The target is a bacterial polymerase beta nucleotidyltransferase domain-containing protein.

Target sequence: MKYPTNITNLKDFLELFFKEKNKKVKIILFGSRARNSNTKHSDIDIAIISKEDISEEIVILKELLENSLLPQKVDIINFSKAPDSLKEEILKEGKVWIDLTK

Starting minibinder sequence: MSPQELKERAFELIDSFLTQASRFSAETEEILEEMAEQGVDVSELRRKHQEVVNEMIRMRSIGFDMKDAIFDEVEAAEQ

All structures and binding outcomes described here were computed rather than measured.

## Candidate 1

With p.Ser22Ala and p.Arg60Val in place, the binder was predicted to bind far worse than the starting design. Its Ser22, on helix 1, had hydrogen-bonded to the target backbone at Thr5 and Leu69, and its Arg60, on helix 2, at Leu65, Ser68, Leu70 and Gln72. Neither new side chain could form such bonds, a likely cause, although no reliable pose emerged.

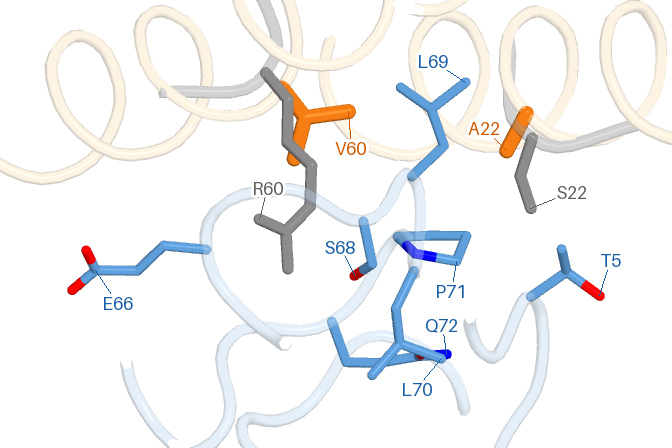
Mutations p.Arg60Val and p.Ser22Ala on the earlier pose, with old side chains gray, new ones orange, and target Thr5, Glu66 and Ser68 through Gln72 blue. The close-ups each come from a single predicted structure, whose polar contacts are dashed; a bond that most other predictions lack is treated as absent in the text.

## Candidate 2

When p.Met56Arg and p.Phe64Ile were introduced, the computed verdict was a large impairment. On binder helix 2, Met56 had rested against target Leu69, and Phe64 against target Pro71, Gln72 and Lys73. The variant could not be placed with confidence. A charge beside leucine or the loss of the broad aromatic face could each have been responsible.

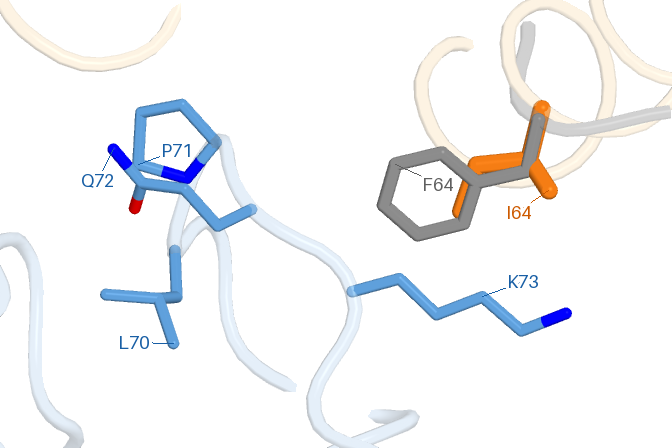
Mutation p.Phe64Ile laid onto the earlier pose, with target Leu70 through Lys73.

## Candidate 3

Relative to the current lead, still the starting design, p.Met56Arg with p.Arg60Pro was expected to bind far worse. No dependable pose was found. Proline could not replace the binder arginine's bonds to the target backbone and may have distorted helix 2, while the nonpolar contact with target Leu69 was again traded for a charge.

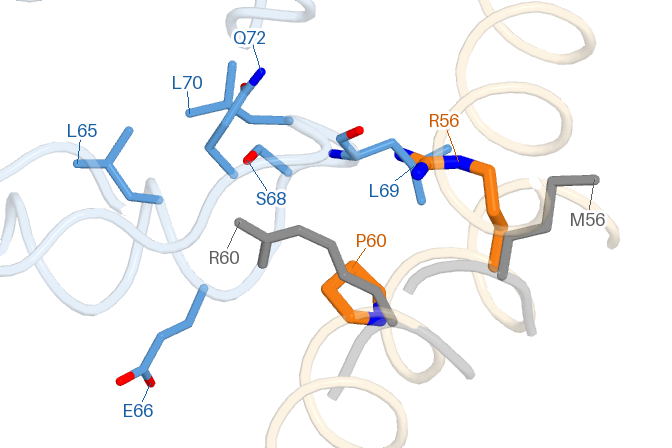
Mutations p.Arg60Pro and p.Met56Arg on the earlier pose, with target Leu65, Ser68, Leu69, Leu70 and Gln72.

## Candidate 4

Carrying p.Ala21Ser and p.Arg60Lys, the binder was modelled as binding worse. Its residue 21 only grazed target Leu69 in either form. Binder Lys60 kept the backbone bonds to target Leu65, Ser68 and Leu70 but lost that to Gln72, and a new salt bridge from binder Asp68 to target Lys73 did not compensate. Lysine's compact amine probably could not span the backbone as arginine's guanidinium had.

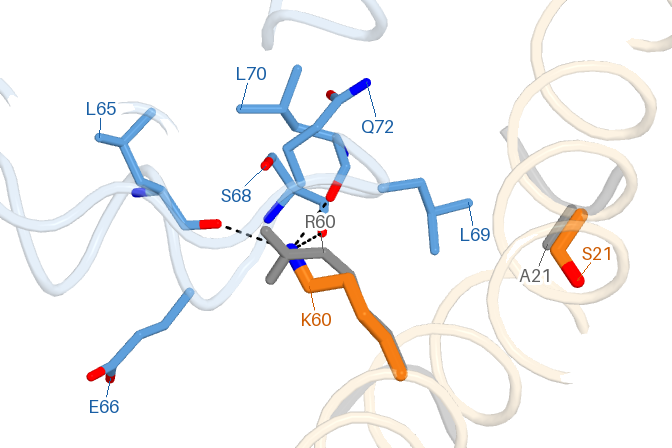
Mutations p.Arg60Lys and p.Ala21Ser, with target Leu65, Ser68, Leu69, Leu70 and Gln72.

## Candidate 5

For p.Ser25Asn with p.Phe64Trp, the prediction was impaired binding. Binder Asn25 gained a backbone hydrogen bond to target Asn67, and binder Trp64 another to target Pro71, with further bonds appearing elsewhere. However, the larger ring no longer packed against target Pro71 and Gln72, and binder Ser22 and Arg60 lost their bonds to target Leu69 and Leu65, respectively. New hydrogen bonds apparently did not repay a disturbed fit.

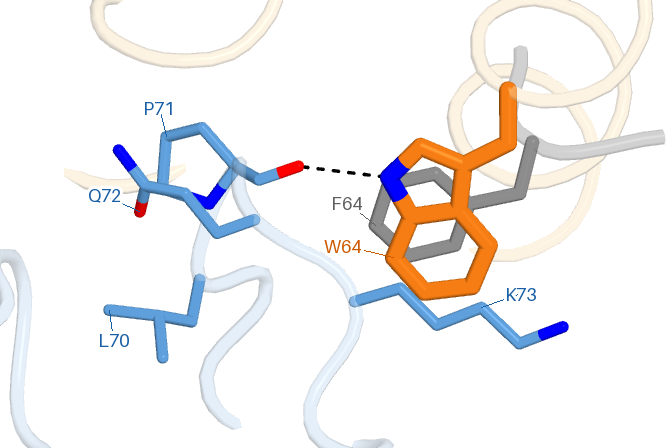
Mutation p.Phe64Trp, with target Leu70 through Lys73.

## Candidate 6

Against the current lead, p.Met56Ile with p.Arg60Asp was predicted to bind far worse, and its placement was uncertain. Aspartate is short and negative, so it would be poorly matched to the target backbone oxygens that binder Arg60 had engaged. Any effect of binder Ile56 on the contact with target Leu69 could not be separated out.

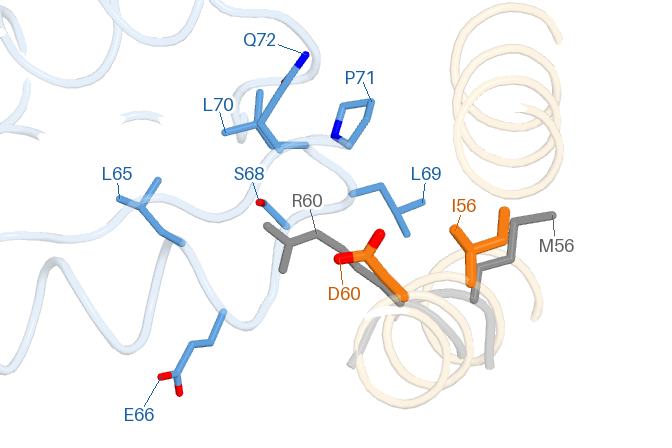
Mutations p.Arg60Asp and p.Met56Ile on the earlier pose, with target Leu65, Glu66 and Ser68 through Gln72.

## Candidate 7

With p.Thr19Phe and p.Glu29Tyr on helix 1, the binder was expected to bind worse. Its Thr19 had brushed target His41 and Pro71, and its Glu29 target Lys2. Aromatic bulk may have crowded these margins, or the negative charge near lysine may have been missed, but there was no trustworthy pose to check.

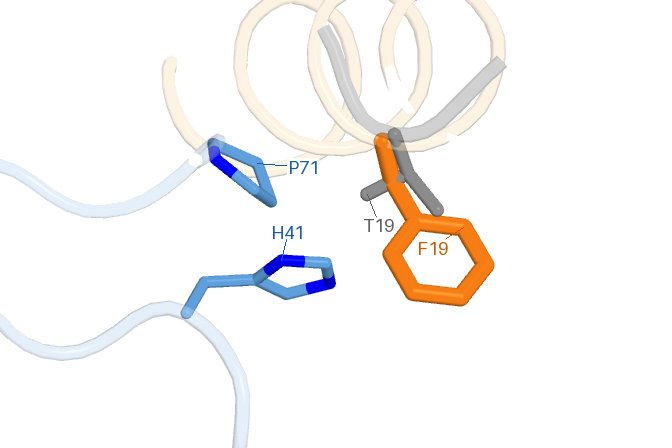
Mutation p.Thr19Phe, with target His41 and Pro71.

## Candidate 8

Introducing p.Met56Thr and p.Arg60Val gave a computed verdict of impairment. The binder adopted a different pose, in which its Thr56 had no lasting partner and its Val60 lay against target Phe79 and Leu91. The shift suggested that the original methionine and arginine pair had helped hold it on the target loop around Leu69.

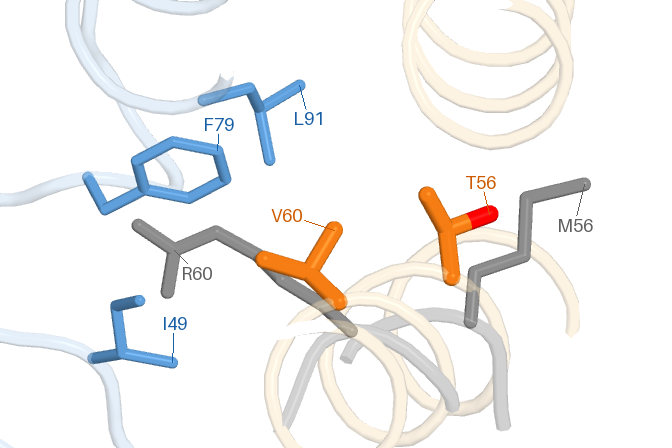
Mutations p.Arg60Val and p.Met56Thr, with the old binder laid onto the new pose beside target Ile49, Phe79 and Leu91.

## Candidate 9

Compared with the current lead, p.Ala21Val with p.Ile57Tyr was modelled as binding far worse. Binder Ala21 had skimmed target Leu69, while binder Ile57, on helix 2, had packed against target Asn67 and Leu69. Both mutations added bulk around the same leucine, so crowding was plausible, although no convincing complex emerged to show it.

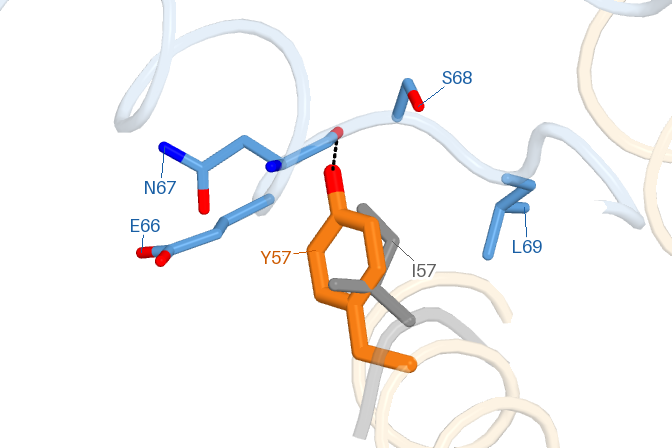
Mutation p.Ile57Tyr, with target Glu66 through Leu69.

## Candidate 10

With p.Ser22Ala and p.Arg23Asp in place, the binder was predicted to bind better and became the current lead. Its Ala22 gave up serine's hydrogen bonds but nestled against target Thr5, Leu69 and Pro71, and its Asp68 gained a salt bridge to target Lys73. Binder residue 23 made no persistent contact in either form, though its charge reversal could have mattered. Serine's bonds thus looked dispensable, pointing to p.Arg60Val as the likelier problem in candidate 1.

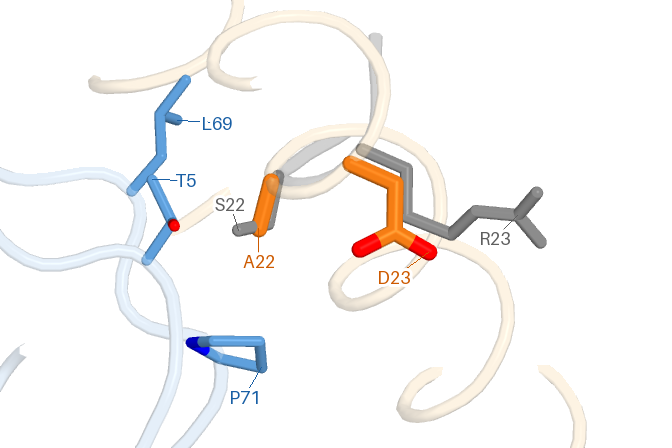
Mutations p.Ser22Ala and p.Arg23Asp, with target Thr5, Leu69 and Pro71.

## Candidate 11

Once p.Leu18Asn and p.Arg60Ile were added, the prediction was a large impairment, without a reliable pose. Binder Leu18, on helix 1, had offered a nonpolar surface to target Pro71, a role ill suited to asparagine. Isoleucine, meanwhile, had no side-chain donors to replace arginine's bonds to the target backbone.

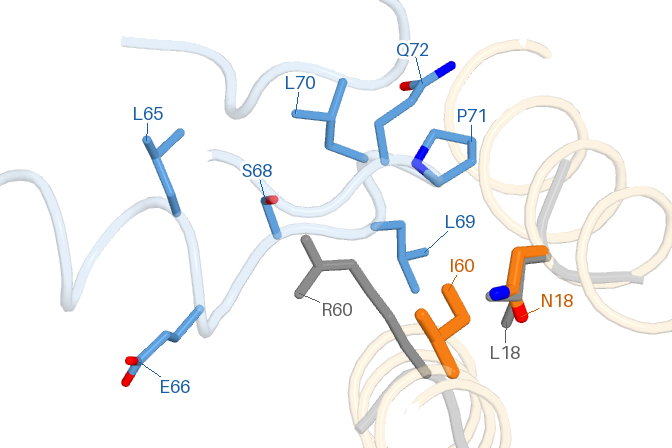
Mutations p.Arg60Ile and p.Leu18Asn on the earlier pose, with target Leu65, Glu66 and Ser68 through Gln72.

## Candidate 12

Relative to the current lead, p.Ser25Gly with p.Ser61Lys was expected to bind better, and both were carried forward. Binder residue 25 still only grazed target Leu69. Binder Lys61 just reached target Glu66 and Asn67, where serine had made no regular contact, and binder Gln50 gained a hydrogen bond to target Lys2. Attraction between lysine and glutamate may have helped, though the contact was light.

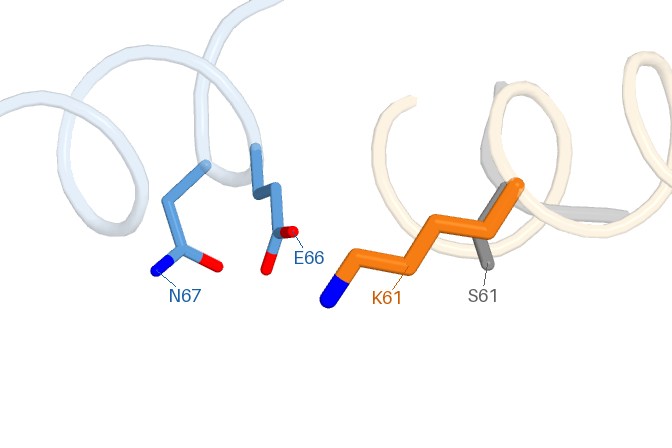
Mutation p.Ser61Lys, with target Glu66 and Asn67.

## Candidate 13

When p.Asp15Ser and p.Ile57Val were introduced, the computed verdict was improvement, making this the current lead. Binder Ser15 lay against target His41 as aspartate had. Binder Val57 kept target Asn67 and Leu69 but released Ser68. Elsewhere, binder Thr19 settled onto target Pro71, and the bond from binder Gln50 to target Lys2 disappeared. The smaller side chains perhaps allowed a closer seating.

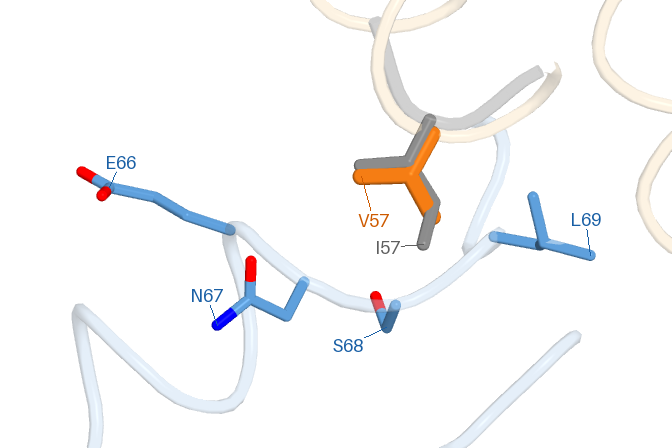
Mutation p.Ile57Val, with target Glu66 through Leu69.

## Candidate 14

Against the current lead, p.Ser16Asp with p.Arg60Ser was predicted to bind far worse, and the pose was unresolved. Binder Ser16 had been only marginally in touch with target His41. The likelier cause was therefore binder Ser60, much too short to reproduce arginine's reach across the target backbone from Leu65 to Gln72.

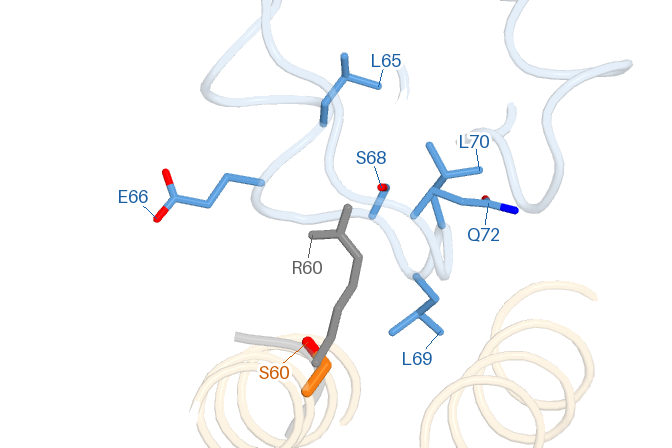
Mutation p.Arg60Ser on the earlier pose, with target Leu65, Ser68, Leu69, Leu70 and Gln72.

## Candidate 15

Carrying p.Ala21Gln and p.Phe71Ser, the binder was modelled as binding better, and both mutations entered the current lead. Its Gln21 brushed target Leu69 just as alanine had, and its residue 71, on helix 2, had no stable target contact before or after. The contacts did not explain this gain.

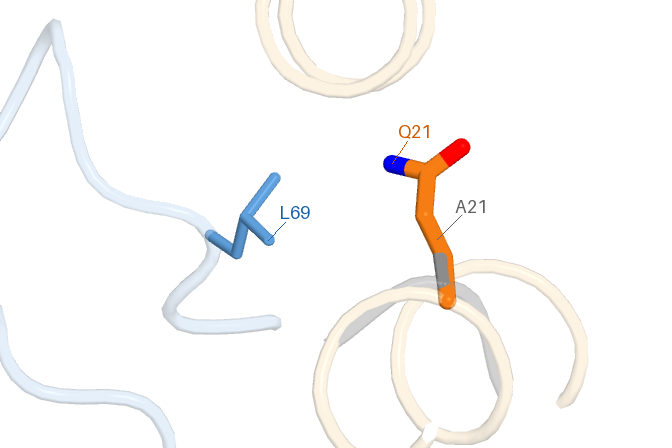
Mutation p.Ala21Gln, with target Leu69.

## Candidate 16

For p.Ser15Asp with p.Val57Leu, the prediction was impaired binding. Binder Asp15 stayed against target His41, while binder Leu57 added target Ser68 to valine's contacts. However, binder Glu12 lost its hydrogen bond to target His41, and binder Thr19 and Arg60 lost their packing against target Pro71 and Leu70, respectively. The longer leucine may have nudged the helices out of position.

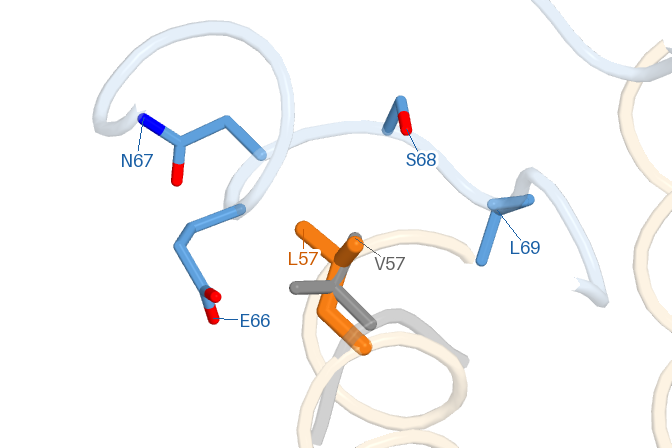
Mutation p.Val57Leu, with target Glu66 through Leu69.

## Candidate 17

Compared with the current lead, p.Ala22Ser with p.Val57Leu was expected to bind worse. Binder Ser22 regained a backbone bond to target Leu69, but binder Leu57 again met target Ser68, and binder Arg60 again lost its packing against target Leu70. That repetition cast suspicion on leucine, although it was never tested alone.

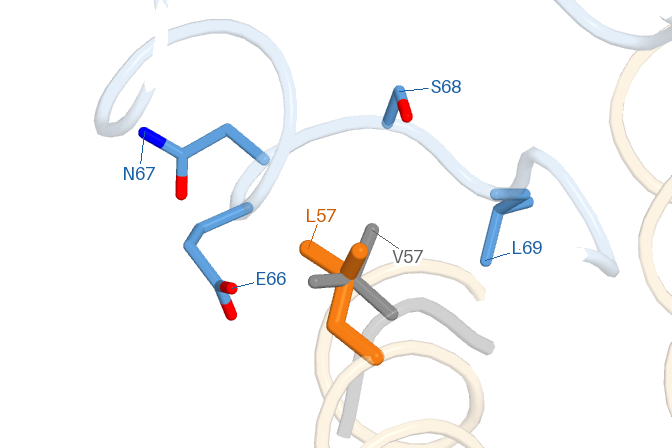
Mutation p.Val57Leu, beside target Glu66, Asn67, Ser68 and Leu69.

## Candidate 18

With p.Ala26Gly and p.Lys61Leu in place, the binder was predicted to bind far worse. Its Gly26 lacked the methyl that had rested on target Thr5, and its Leu61 lost lysine's light touch on target Glu66 and Asn67. Hydrogen bonds from binder Glu12 to target His41 and binder Arg60 to target Gln72 also vanished. Consecutive glycines at 25 and 26 may additionally have loosened helix 1.

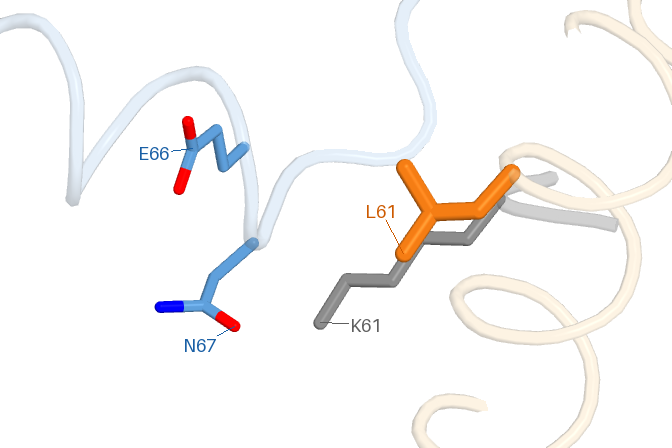
Mutation p.Lys61Leu, with target Glu66 and Asn67.

## Candidate 19

Introducing p.Phe64Tyr and p.Asp68Ser gave a computed verdict of impairment. Binder Tyr64 hydrogen-bonded to the backbone of target Pro71, Gln72 and Lys73 but retained packing only against Lys73, while binder Ser68 lost aspartate's by now faint contact with that lysine. As with tryptophan, exchanging ring packing for hydrogen bonds seemed a poor trade, though the lost charge could also have contributed.

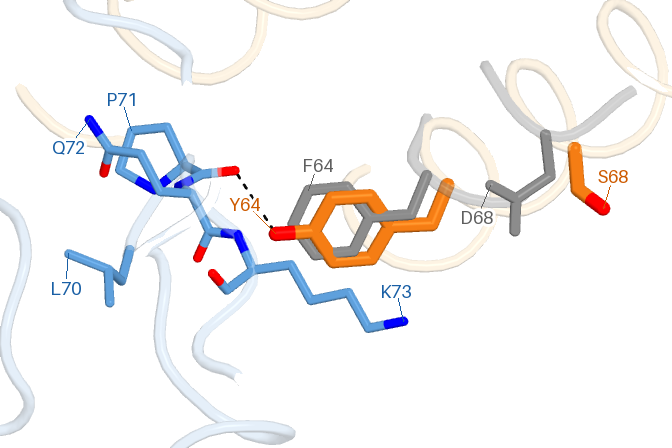
Mutations p.Phe64Tyr and p.Asp68Ser, with target Leu70 through Lys73.

## What the predictions favored

Candidate 15 was the best design overall, with a confidently modelled interface and far better predicted binding than the start. It carried p.Asp15Ser, p.Ala21Gln, p.Ser22Ala, p.Arg23Asp, p.Ser25Gly, p.Ile57Val, p.Ser61Lys and p.Phe71Ser.

Final sequence: MSPQELKERAFELISSFLTQQADFGAETEEILEEMAEQGVDVSELRRKHQEVVNEMVRMRKIGFDMKDAISDEVEAAEQ

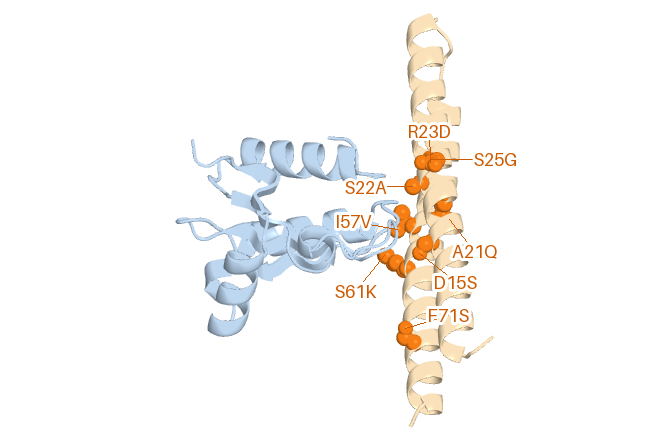
The whole final complex, with the target pale blue, the binder pale orange and side chains that differ from the start as orange spheres.

Above all, the predictions favored arginine at binder position 60, donating hydrogen bonds where the target's helix runs into the loop from Ser68 to Lys73. Every candidate replacing it fared worse, even with lysine. Around it they favored nonpolar packing: binder Met56 and Val57 against target Leu69, binder Leu18 and Phe64 against target Pro71, and a small Ala22 touching both.

At the margins, the favored binder set Thr19 against target Pro71, Ala26 against target Thr5, and polar Glu12 and Ser15 at target His41. Complementary charges paired binder Glu33 with target Lys2 and, loosely, binder Lys61 with target Glu66.

Because mutations came in pairs, individual preferences remained inferences. On that footing, the predictions argued against aromatic bulk at binder position 19, anything larger than valine at 57, polar replacements at 18 or 56, glycine at 26, and sacrificing the packing of Phe64 for extra hydrogen bonds.